Reading a nanobody interface, one edit at a time

The target was an ABM domain-containing protein from Pseudomonadota: MIFEIAHIQIKPATHAAFEAAVTQAVPLFQRARGCESMRLERSIENGDAYRLVVGWTTLEDHTVHFRGSDDFQAWRALVGEFFAAPPQVEHMNTVVTGF

The binder was a nanobody, which started from this sequence: QVQLVESGGALVQPGGSLRLSCAASGFISRIHVMRWYRQAPGKEREWVAAILVIGGITTYEDSVKGRFTISRDDARNTVYLQMNSLKPEDTAVYYCAAVTVVNPDSTSFSGFETHWGQGTQVTVSS

Predicted starting complex, target first:
Amino acid sequence: MIFEIAHIQIKPATHAAFEAAVTQAVPLFQRARGCESMRLERSIENGDAYRLVVGWTTLEDHTVHFRGSDDFQAWRALVGEFFAAPPQVEHMNTVVTGF
Amino acid sequence: QVQLVESGGALVQPGGSLRLSCAASGFISRIHVMRWYRQAPGKEREWVAAILVIGGITTYEDSVKGRFTISRDDARNTVYLQMNSLKPEDTAVYYCAAVTVVNPDSTSFSGFETHWGQGTQVTVSS
Repeated sequence: MIFEIAHIQIKPATHAAFEAAVTQAVPLFQRARGCESMRLERSIENGDAYRLVVGWTTLEDHTVHFRGSDDFQAWRALVGEFFAAPPQVEHMNTVVTGF
Repeated sequence: QVQLVESGGALVQPGGSLRLSCAASGFISRIHVMRWYRQAPGKEREWVAAILVIGGITTYEDSVKGRFTISRDDARNTVYLQMNSLKPEDTAVYYCAAVTVVNPDSTSFSGFETHWGQGTQVTVSS
């Protein structure tokens, strides 16, 4: 399992609407091939910054199968208006689980 | 091109009900999300409700939860907003919005358009 980490900056005063849009998108991720987990995190230090963390069985489950789907287009349509800047996306392996 | 026409706005008493309609026409196959917004006099436009075209999942702004219901008739390409237990603070012009994805780039969040209707006036007053 690998993690997609999407670093998101949102427009001022859109927090509640953005969080609602991400909530509406949960079923898109639940039914996506190889999607194992999904959560949205809000930065404590910068309240306009968020991190979407999505667990995928393989990198290609995210970068090929999900990104090539109609559900990815629905996801973009749900949240795109809230972004102040293009999200920065990276993929991570877990190399230490402390507990 | 997508065209949206709202209807059903009226003057109603507090506690009353009203159903708004938003008919979509044109290049509607790329619509992924339909939303209702409202704008009260002297206020900014605010989000009210949304529905995903695929799966029919709905969300609501907190102040309308339990009173408003968004729904979609797939055969008629029409979205409804059923408004119950109306309050004076619900007075606004209500706008339908549709979000389409045009020429998507899999690595970015660009290539979508929001299409707006002309609005329909809802007034809640005794």

Nothing here was measured at the bench: all structures and effects on binding were computed. Residues are numbered sequentially along each chain, without an antibody numbering scheme.

The site was mostly helical. One stretch of the target supplied Ala17, Ala20, Gln24, Pro27 and Leu28, and another ran from Gln73 to Glu81, followed by loop residues Phe83 and Pro87. The nanobody's CDR2 loop and framework Trp47 lay mainly against the first stretch, while CDR1, CDR3 and framework Tyr37 met the second. Each trial edited the working design, meaning the best variant so far, and was compared with it.

Trial 1, Pro104Glu + Ser106Tyr, was predicted to rank below the working design. These CDR3 residues had only grazed the target's Gln73 and Phe72, respectively. The variant could not be placed reliably on the target, so there were no new contacts to read, and the effects of the two edits could not be separated.

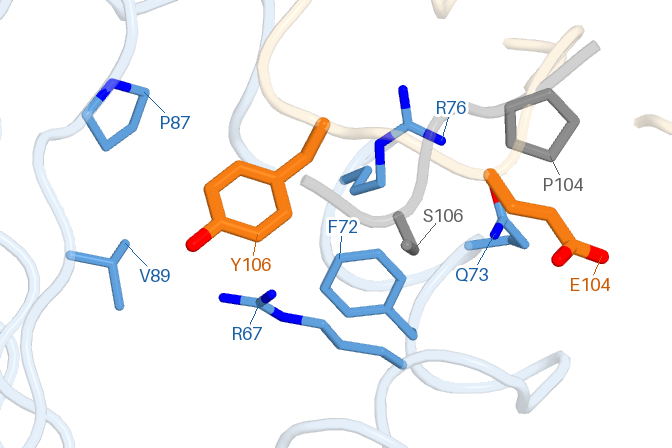
Pro104Glu + Ser106Tyr laid onto the earlier design's pose near target Phe72, Gln73 and Arg76, with old side chains gray, new ones orange and target residues blue. These views use one predicted model apiece and draw its polar contacts as dashes; the text counts only contacts that most of the models share.

With Thr114Ile in place in trial 2, the target was predicted to be engaged better. The CDR3 threonine had made no consistent contact, whereas isoleucine rested against target Glu81. Glutamate has a short hydrocarbon stem beneath its charge, which may have suited the greasier neighbor. Elsewhere, binder Ile54 gained contact with target Asp70, and binder Thr59 lost its hydrogen bond to target Gln24. The edit was carried forward.

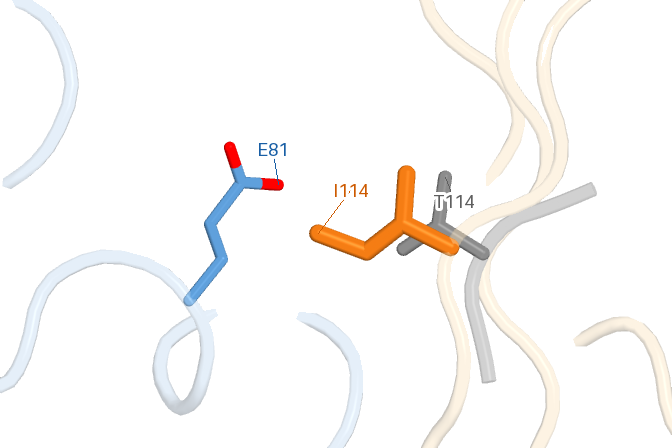
Thr114Ile beside target Glu81.

When Thr59Ser + Phe112Ala was applied in trial 3, modelled binding weakened. In CDR2, serine kept threonine's contact with target Gln24 but lost Ala20. In CDR3, phenylalanine had covered target Gly80 and Glu81, while alanine merely brushed Arg76 and Ala77. Both edits removed nonpolar surface, a plausible cost that could not be assigned to either alone.

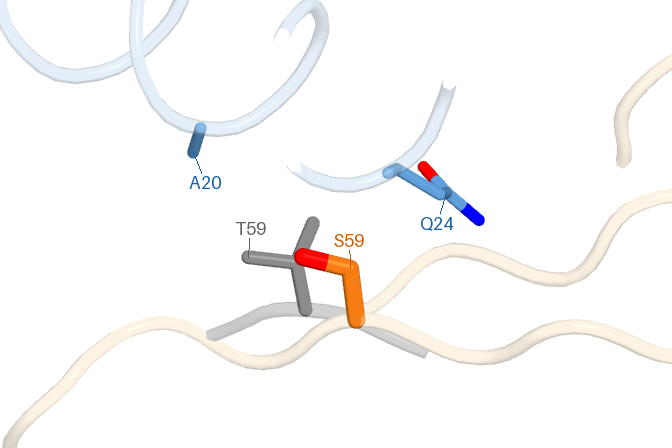
Thr59Ser with target Ala20 and Gln24.

Trial 4 took Pro104Glu by itself, and it lowered predicted affinity. In the working design, the proline's backbone now formed a hydrogen bond to target Gln73. Glutamate lost that bond and only skimmed Gln73 and Arg76, while binder Phe109 lost contact with target Trp75. Proline restricts the backbone, so it may have held CDR3 in a useful shape.

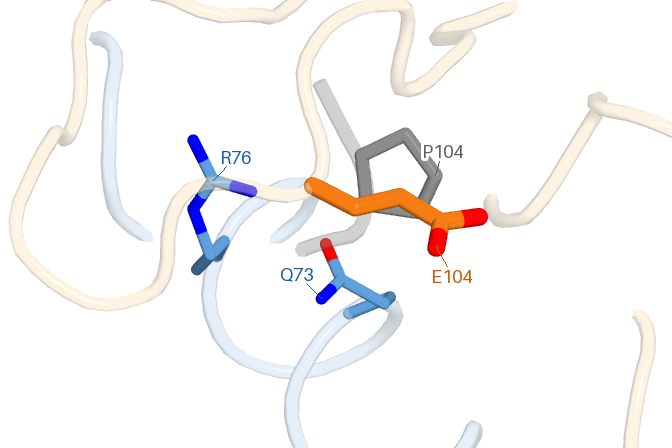
Pro104Glu with target Gln73 and Arg76.

The prediction for Val33Leu, trial 5, placed it far below the working design. This CDR1 valine had nestled against target Ala77 and Leu78, and the leucine variant had no dependable bound arrangement. Leucine is just one carbon larger but branches farther from the backbone, which suggested a space with little tolerance for a different shape.

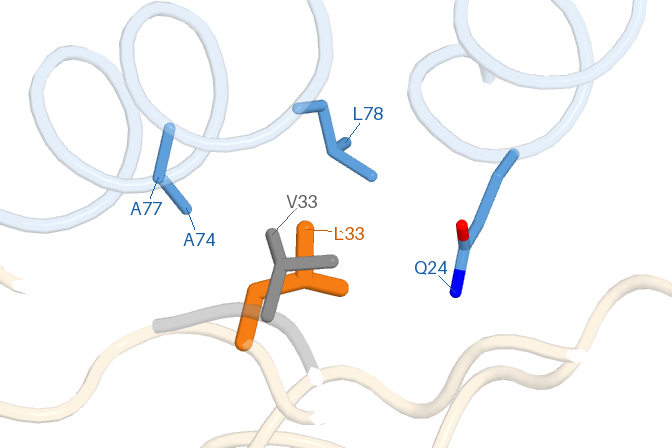
Val33Leu among target Gln24, Ala74, Ala77 and Leu78.

With Ser110Tyr in trial 6, modelled engagement of the target was worse. The CDR3 serine had no stable partner, and tyrosine reached target Pro86. However, binder Ile57 stopped packing against target Gln24, and binder Pro104 lost its backbone bond to target Gln73. The new contact apparently did not repay the disturbance elsewhere.

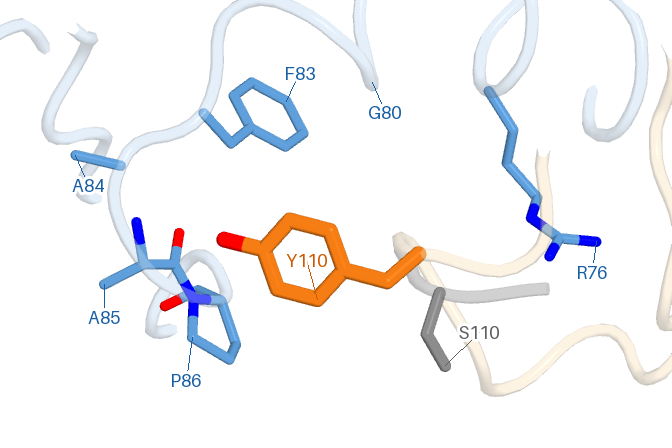
Ser110Tyr near target Arg76, Gly80, Phe83 and Pro86.

When trial 7 applied Leu52Gln, binding was expected to weaken sharply. This CDR2 leucine had sat among target Gln24, Leu28 and Leu78, bridging both stretches of the site. With glutamine, the nanobody's position became uncertain. A polar amide was probably a poor match for two leucines whose side chains offered no hydrogen bonds.

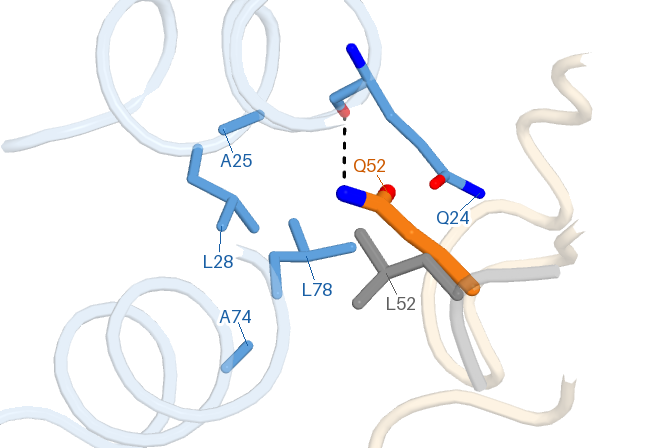
Leu52Gln among target Gln24, Leu28 and Leu78.

In trial 8, Asn103Trp reduced computed affinity. The CDR3 asparagine had made a backbone hydrogen bond to target Arg76, whereas tryptophan found no lasting contact, and the neighboring bond from binder Pro104 to target Gln73 disappeared too. A side chain can influence backbone bonds by changing a loop's shape, which may have happened here.

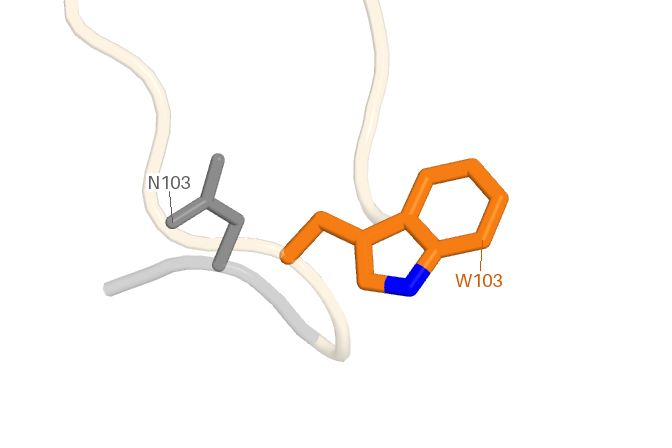
Asn103Trp, with no target residue close enough to be drawn.

Trial 9, Arg35Val, ranked far below the working design in predicted binding. The CDR1 arginine had formed a salt bridge with target Glu81 and a hydrogen bond to the backbone of target Leu78. Valine's short, uncharged side chain could supply neither, a likely reason that no convincing complex emerged.

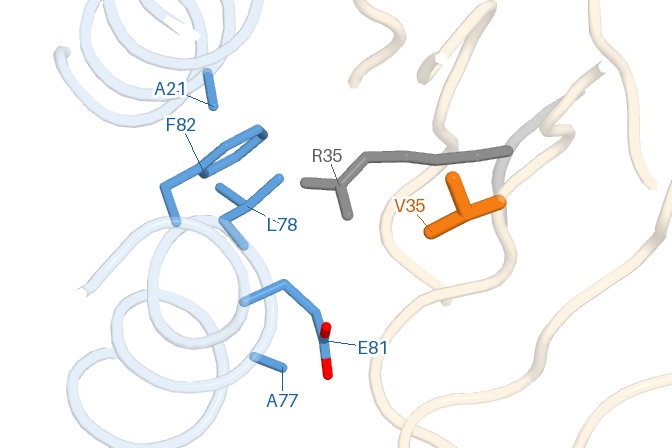
Arg35Val near target Leu78, Glu81 and Phe82.

With Val101Trp + Phe112Lys in trial 10, the target was predicted to be held far less well. In CDR3, the valine had touched target Gln73, and the phenylalanine had lain over target Gly80 and Glu81. The variant gave no trustworthy placement. Crowding by tryptophan, loss of the flat phenylalanine ring, or both could have been responsible.

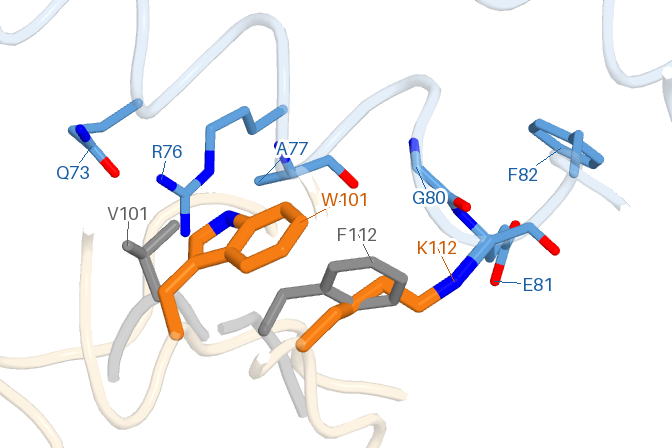
Val101Trp + Phe112Lys with target Gln73, Arg76, Ala77, Gly80 and Glu81.

When Leu52Val + Phe109Leu was applied in trial 11, modelled binding weakened greatly. Binder Leu52 had reached target Gln24, Leu28 and Leu78, while Phe109 in CDR3 had fitted among target Trp75, Arg76, Val79, Phe83 and Pro87. Both replacements were hydrophobic but smaller, and the binding geometry became unclear. Greasiness alone seemed insufficient at one or both positions.

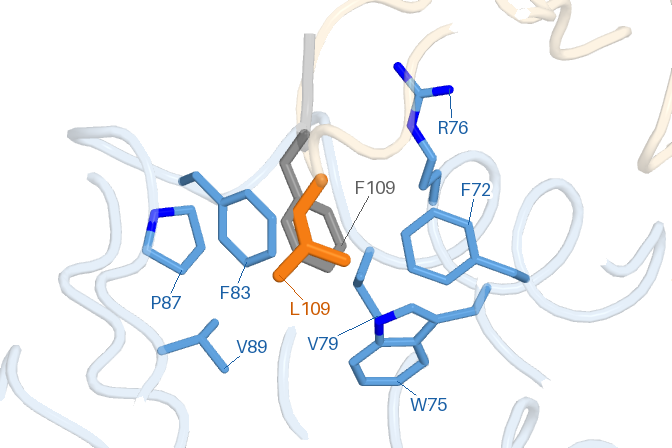
Phe109Leu among target Trp75, Arg76, Val79, Phe83 and Pro87.

Leu52Phe, in trial 12, cut predicted affinity steeply. No reliable complex showed what became of leucine's contacts with target Gln24, Leu28 and Leu78. Phenylalanine kept the position nonpolar but added a broad, rigid ring. Together with the glutamine result, this suggested that the spot selected for shape as well as chemistry.

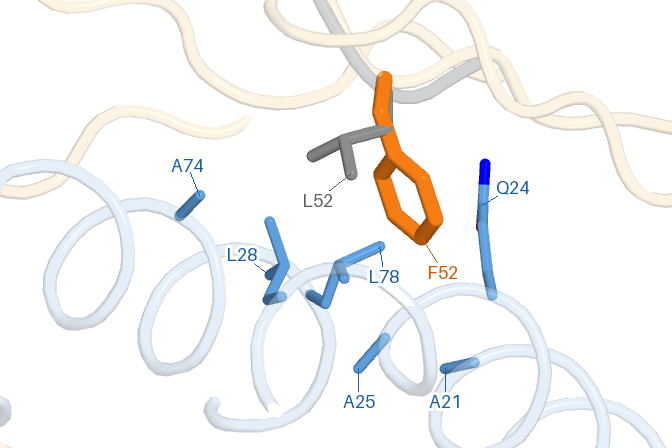
Leu52Phe laid onto the earlier design's pose, near target Gln24, Leu28 and Leu78.

The prediction for trial 13, Ile54Thr + Ser108Lys, put it about level with the working design. In CDR2, threonine traded isoleucine's packing against target Asp70 for glancing contacts with Arg31 and Asp71. In CDR3, lysine preserved serine's backbone hydrogen bond to target Arg76, as a different side chain can when the loop holds its shape. Neither edit was kept.

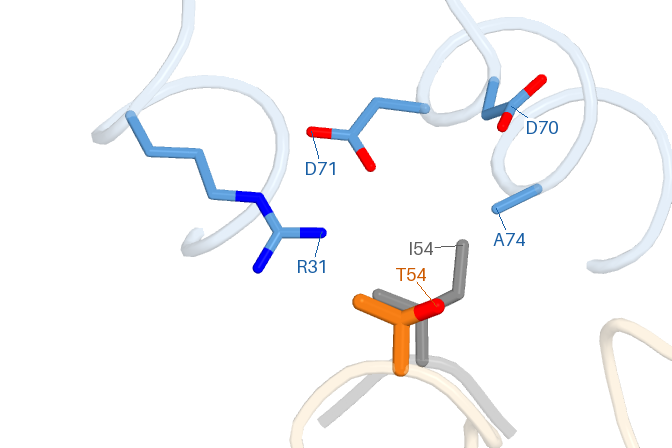
Ile54Thr with target Arg31, Asp70, Asp71 and Ala74.

With Leu52Glu + Ser110Asp in trial 14, computed engagement was far worse, and the nanobody had no well-defined position. The serine had lacked a regular contact, but the leucine had adjoined target Leu28 and Leu78, where burying a charge would be costly. That made Leu52Glu the likelier cause, although the pair did not isolate it.

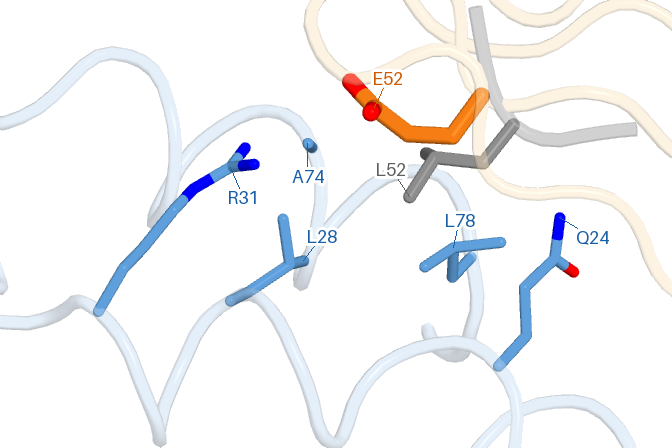
Leu52Glu among target Gln24, Leu28, Arg31 and Leu78.

When trial 15 applied His32Val + Ile57Tyr, binding was expected to weaken. The CDR1 histidine had leaned on target Gln73, Ala74 and Ala77. The CDR2 isoleucine had packed against target Gln24 and Pro27, with a backbone hydrogen bond to Gln24. The variant's placement was too uncertain to tell which patch had suffered.

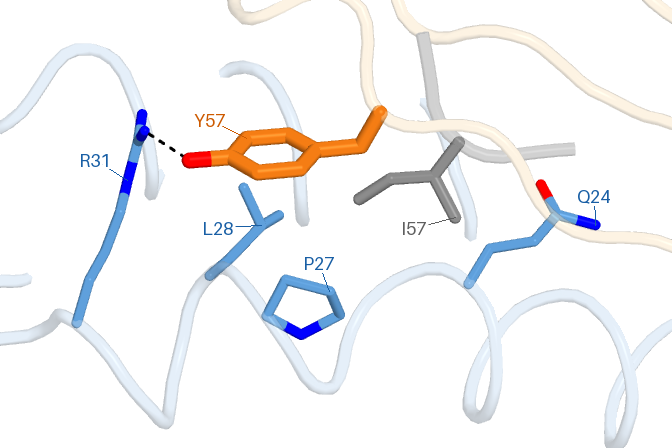
Ile57Tyr near target Gln24, Pro27, Leu28 and Arg31.

In trial 16, Val101Ile + Gly111Asp raised predicted affinity greatly. Within CDR3, valine had touched target Gln73, while the longer isoleucine settled against Arg76 and Ala77. Aspartate, like the glycine before it, only grazed target Arg76, though it brought a complementary charge nearby. Binder Phe109 also gained target Phe72 and Gly80, and binder Trp47 gained target Ala16. Closer packing and charge attraction may both have helped, and the edits were carried forward together.

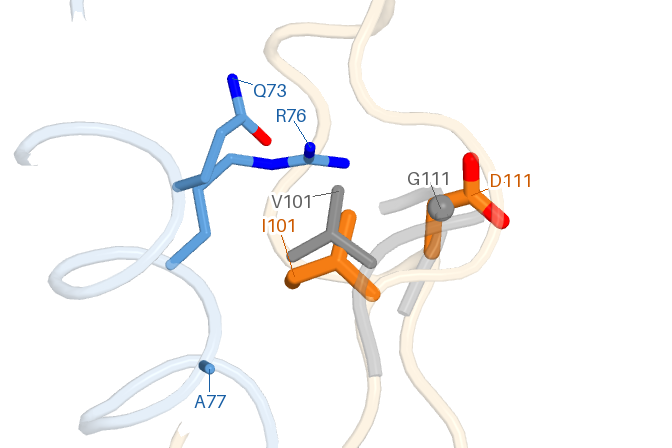
Val101Ile + Gly111Asp with target Gln73, Arg76 and Ala77.

Trial 17, Ile28Thr, was predicted to rank above the new working design. Neither residue at this CDR1 position made sustained contact with the target, so the contacts did not explain the gain. The edit was kept.

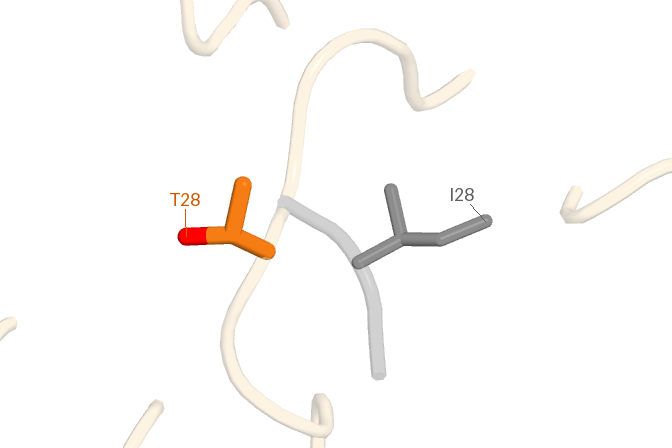
Ile28Thr with the old binder laid onto the new pose and no target residue close enough to be drawn.

With Ile54Trp in trial 18, the target was engaged less well in the prediction. The CDR2 isoleucine by now only skirted target Leu28, Arg31, Asp71 and Ala74, and tryptophan held no steady contact at all. A salt bridge appeared between binder Arg30 and target Asp70, but it apparently did not offset the cost of accommodating the large ring.

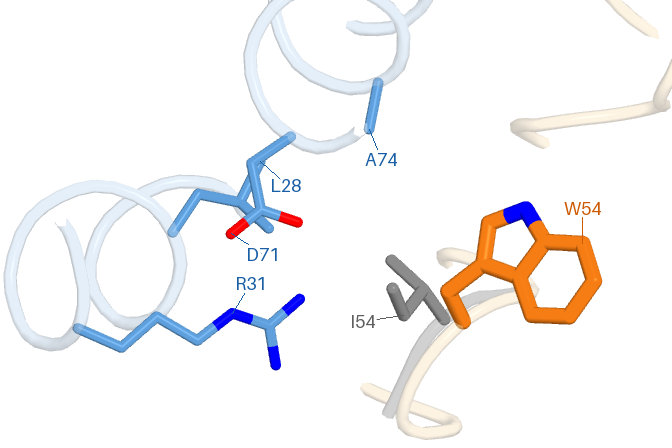
Ile54Trp near target Leu28, Arg31, Asp71 and Ala74.

When Phe109Glu was applied in trial 19, modelled binding fell sharply. The CDR3 ring had been surrounded by target Phe72, Trp75, Arg76, Val79, Gly80, Phe83 and Pro87. Glutamate retained only Phe83 and Pro87 while forming a salt bridge with target Arg67, and binder Thr107 lost target Phe72. The charge pair seemed a poor exchange for filling a largely hydrophobic pocket.

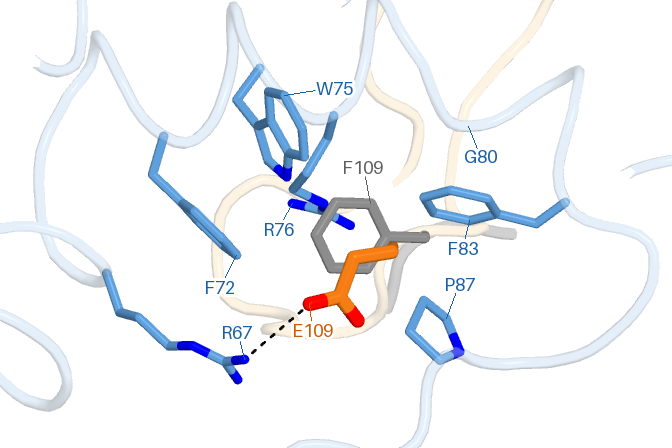
Phe109Glu among target Arg67, Phe72, Trp75, Phe83 and Pro87.

The best design overall carried Ile28Thr + Val101Ile + Gly111Asp + Thr114Ile. It ranked far above the start in predicted binding, with a confidently modelled interface in which binder Asp111 now formed a salt bridge with target Arg76.

Its sequence was: QVQLVESGGALVQPGGSLRLSCAASGFTSRIHVMRWYRQAPGKEREWVAAILVIGGITTYEDSVKGRFTISRDDARNTVYLQMNSLKPEDTAVYYCAAVTIVNPDSTSFSDFEIHWGQGTQVTVSS

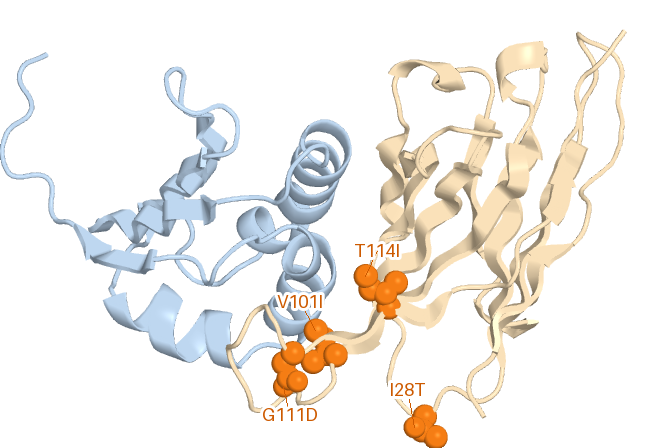
The whole final complex, with the target pale blue, the binder pale orange and the side chains that differ from the start as orange spheres.

Taken together, the predictions favored closely fitted nonpolar side chains at the heart of the binder: leucine at 52 against target Leu28 and Leu78, compact valine at 33 against target Ala77 and Leu78, and phenylalanine at 109 in the pocket around target Trp75 and Phe83. At target Glu81, they favored a salt bridge from binder Arg35, with packing from Phe112 and Ile114. Along target Gln73, Arg76 and Ala77, they favored a CDR3 that kept Asn103, Pro104 and its backbone hydrogen bonds, and that paired isoleucine at 101 with aspartate at 111.

The predictions argued against extra bulk at binder positions 33 and 52, polar or charged replacements at 52 and 109, and removal of the arginine at 35. Large aromatics at 54, 103 and 110 were also disfavored. The preferred designs kept the central contacts intact and made modest changes around them.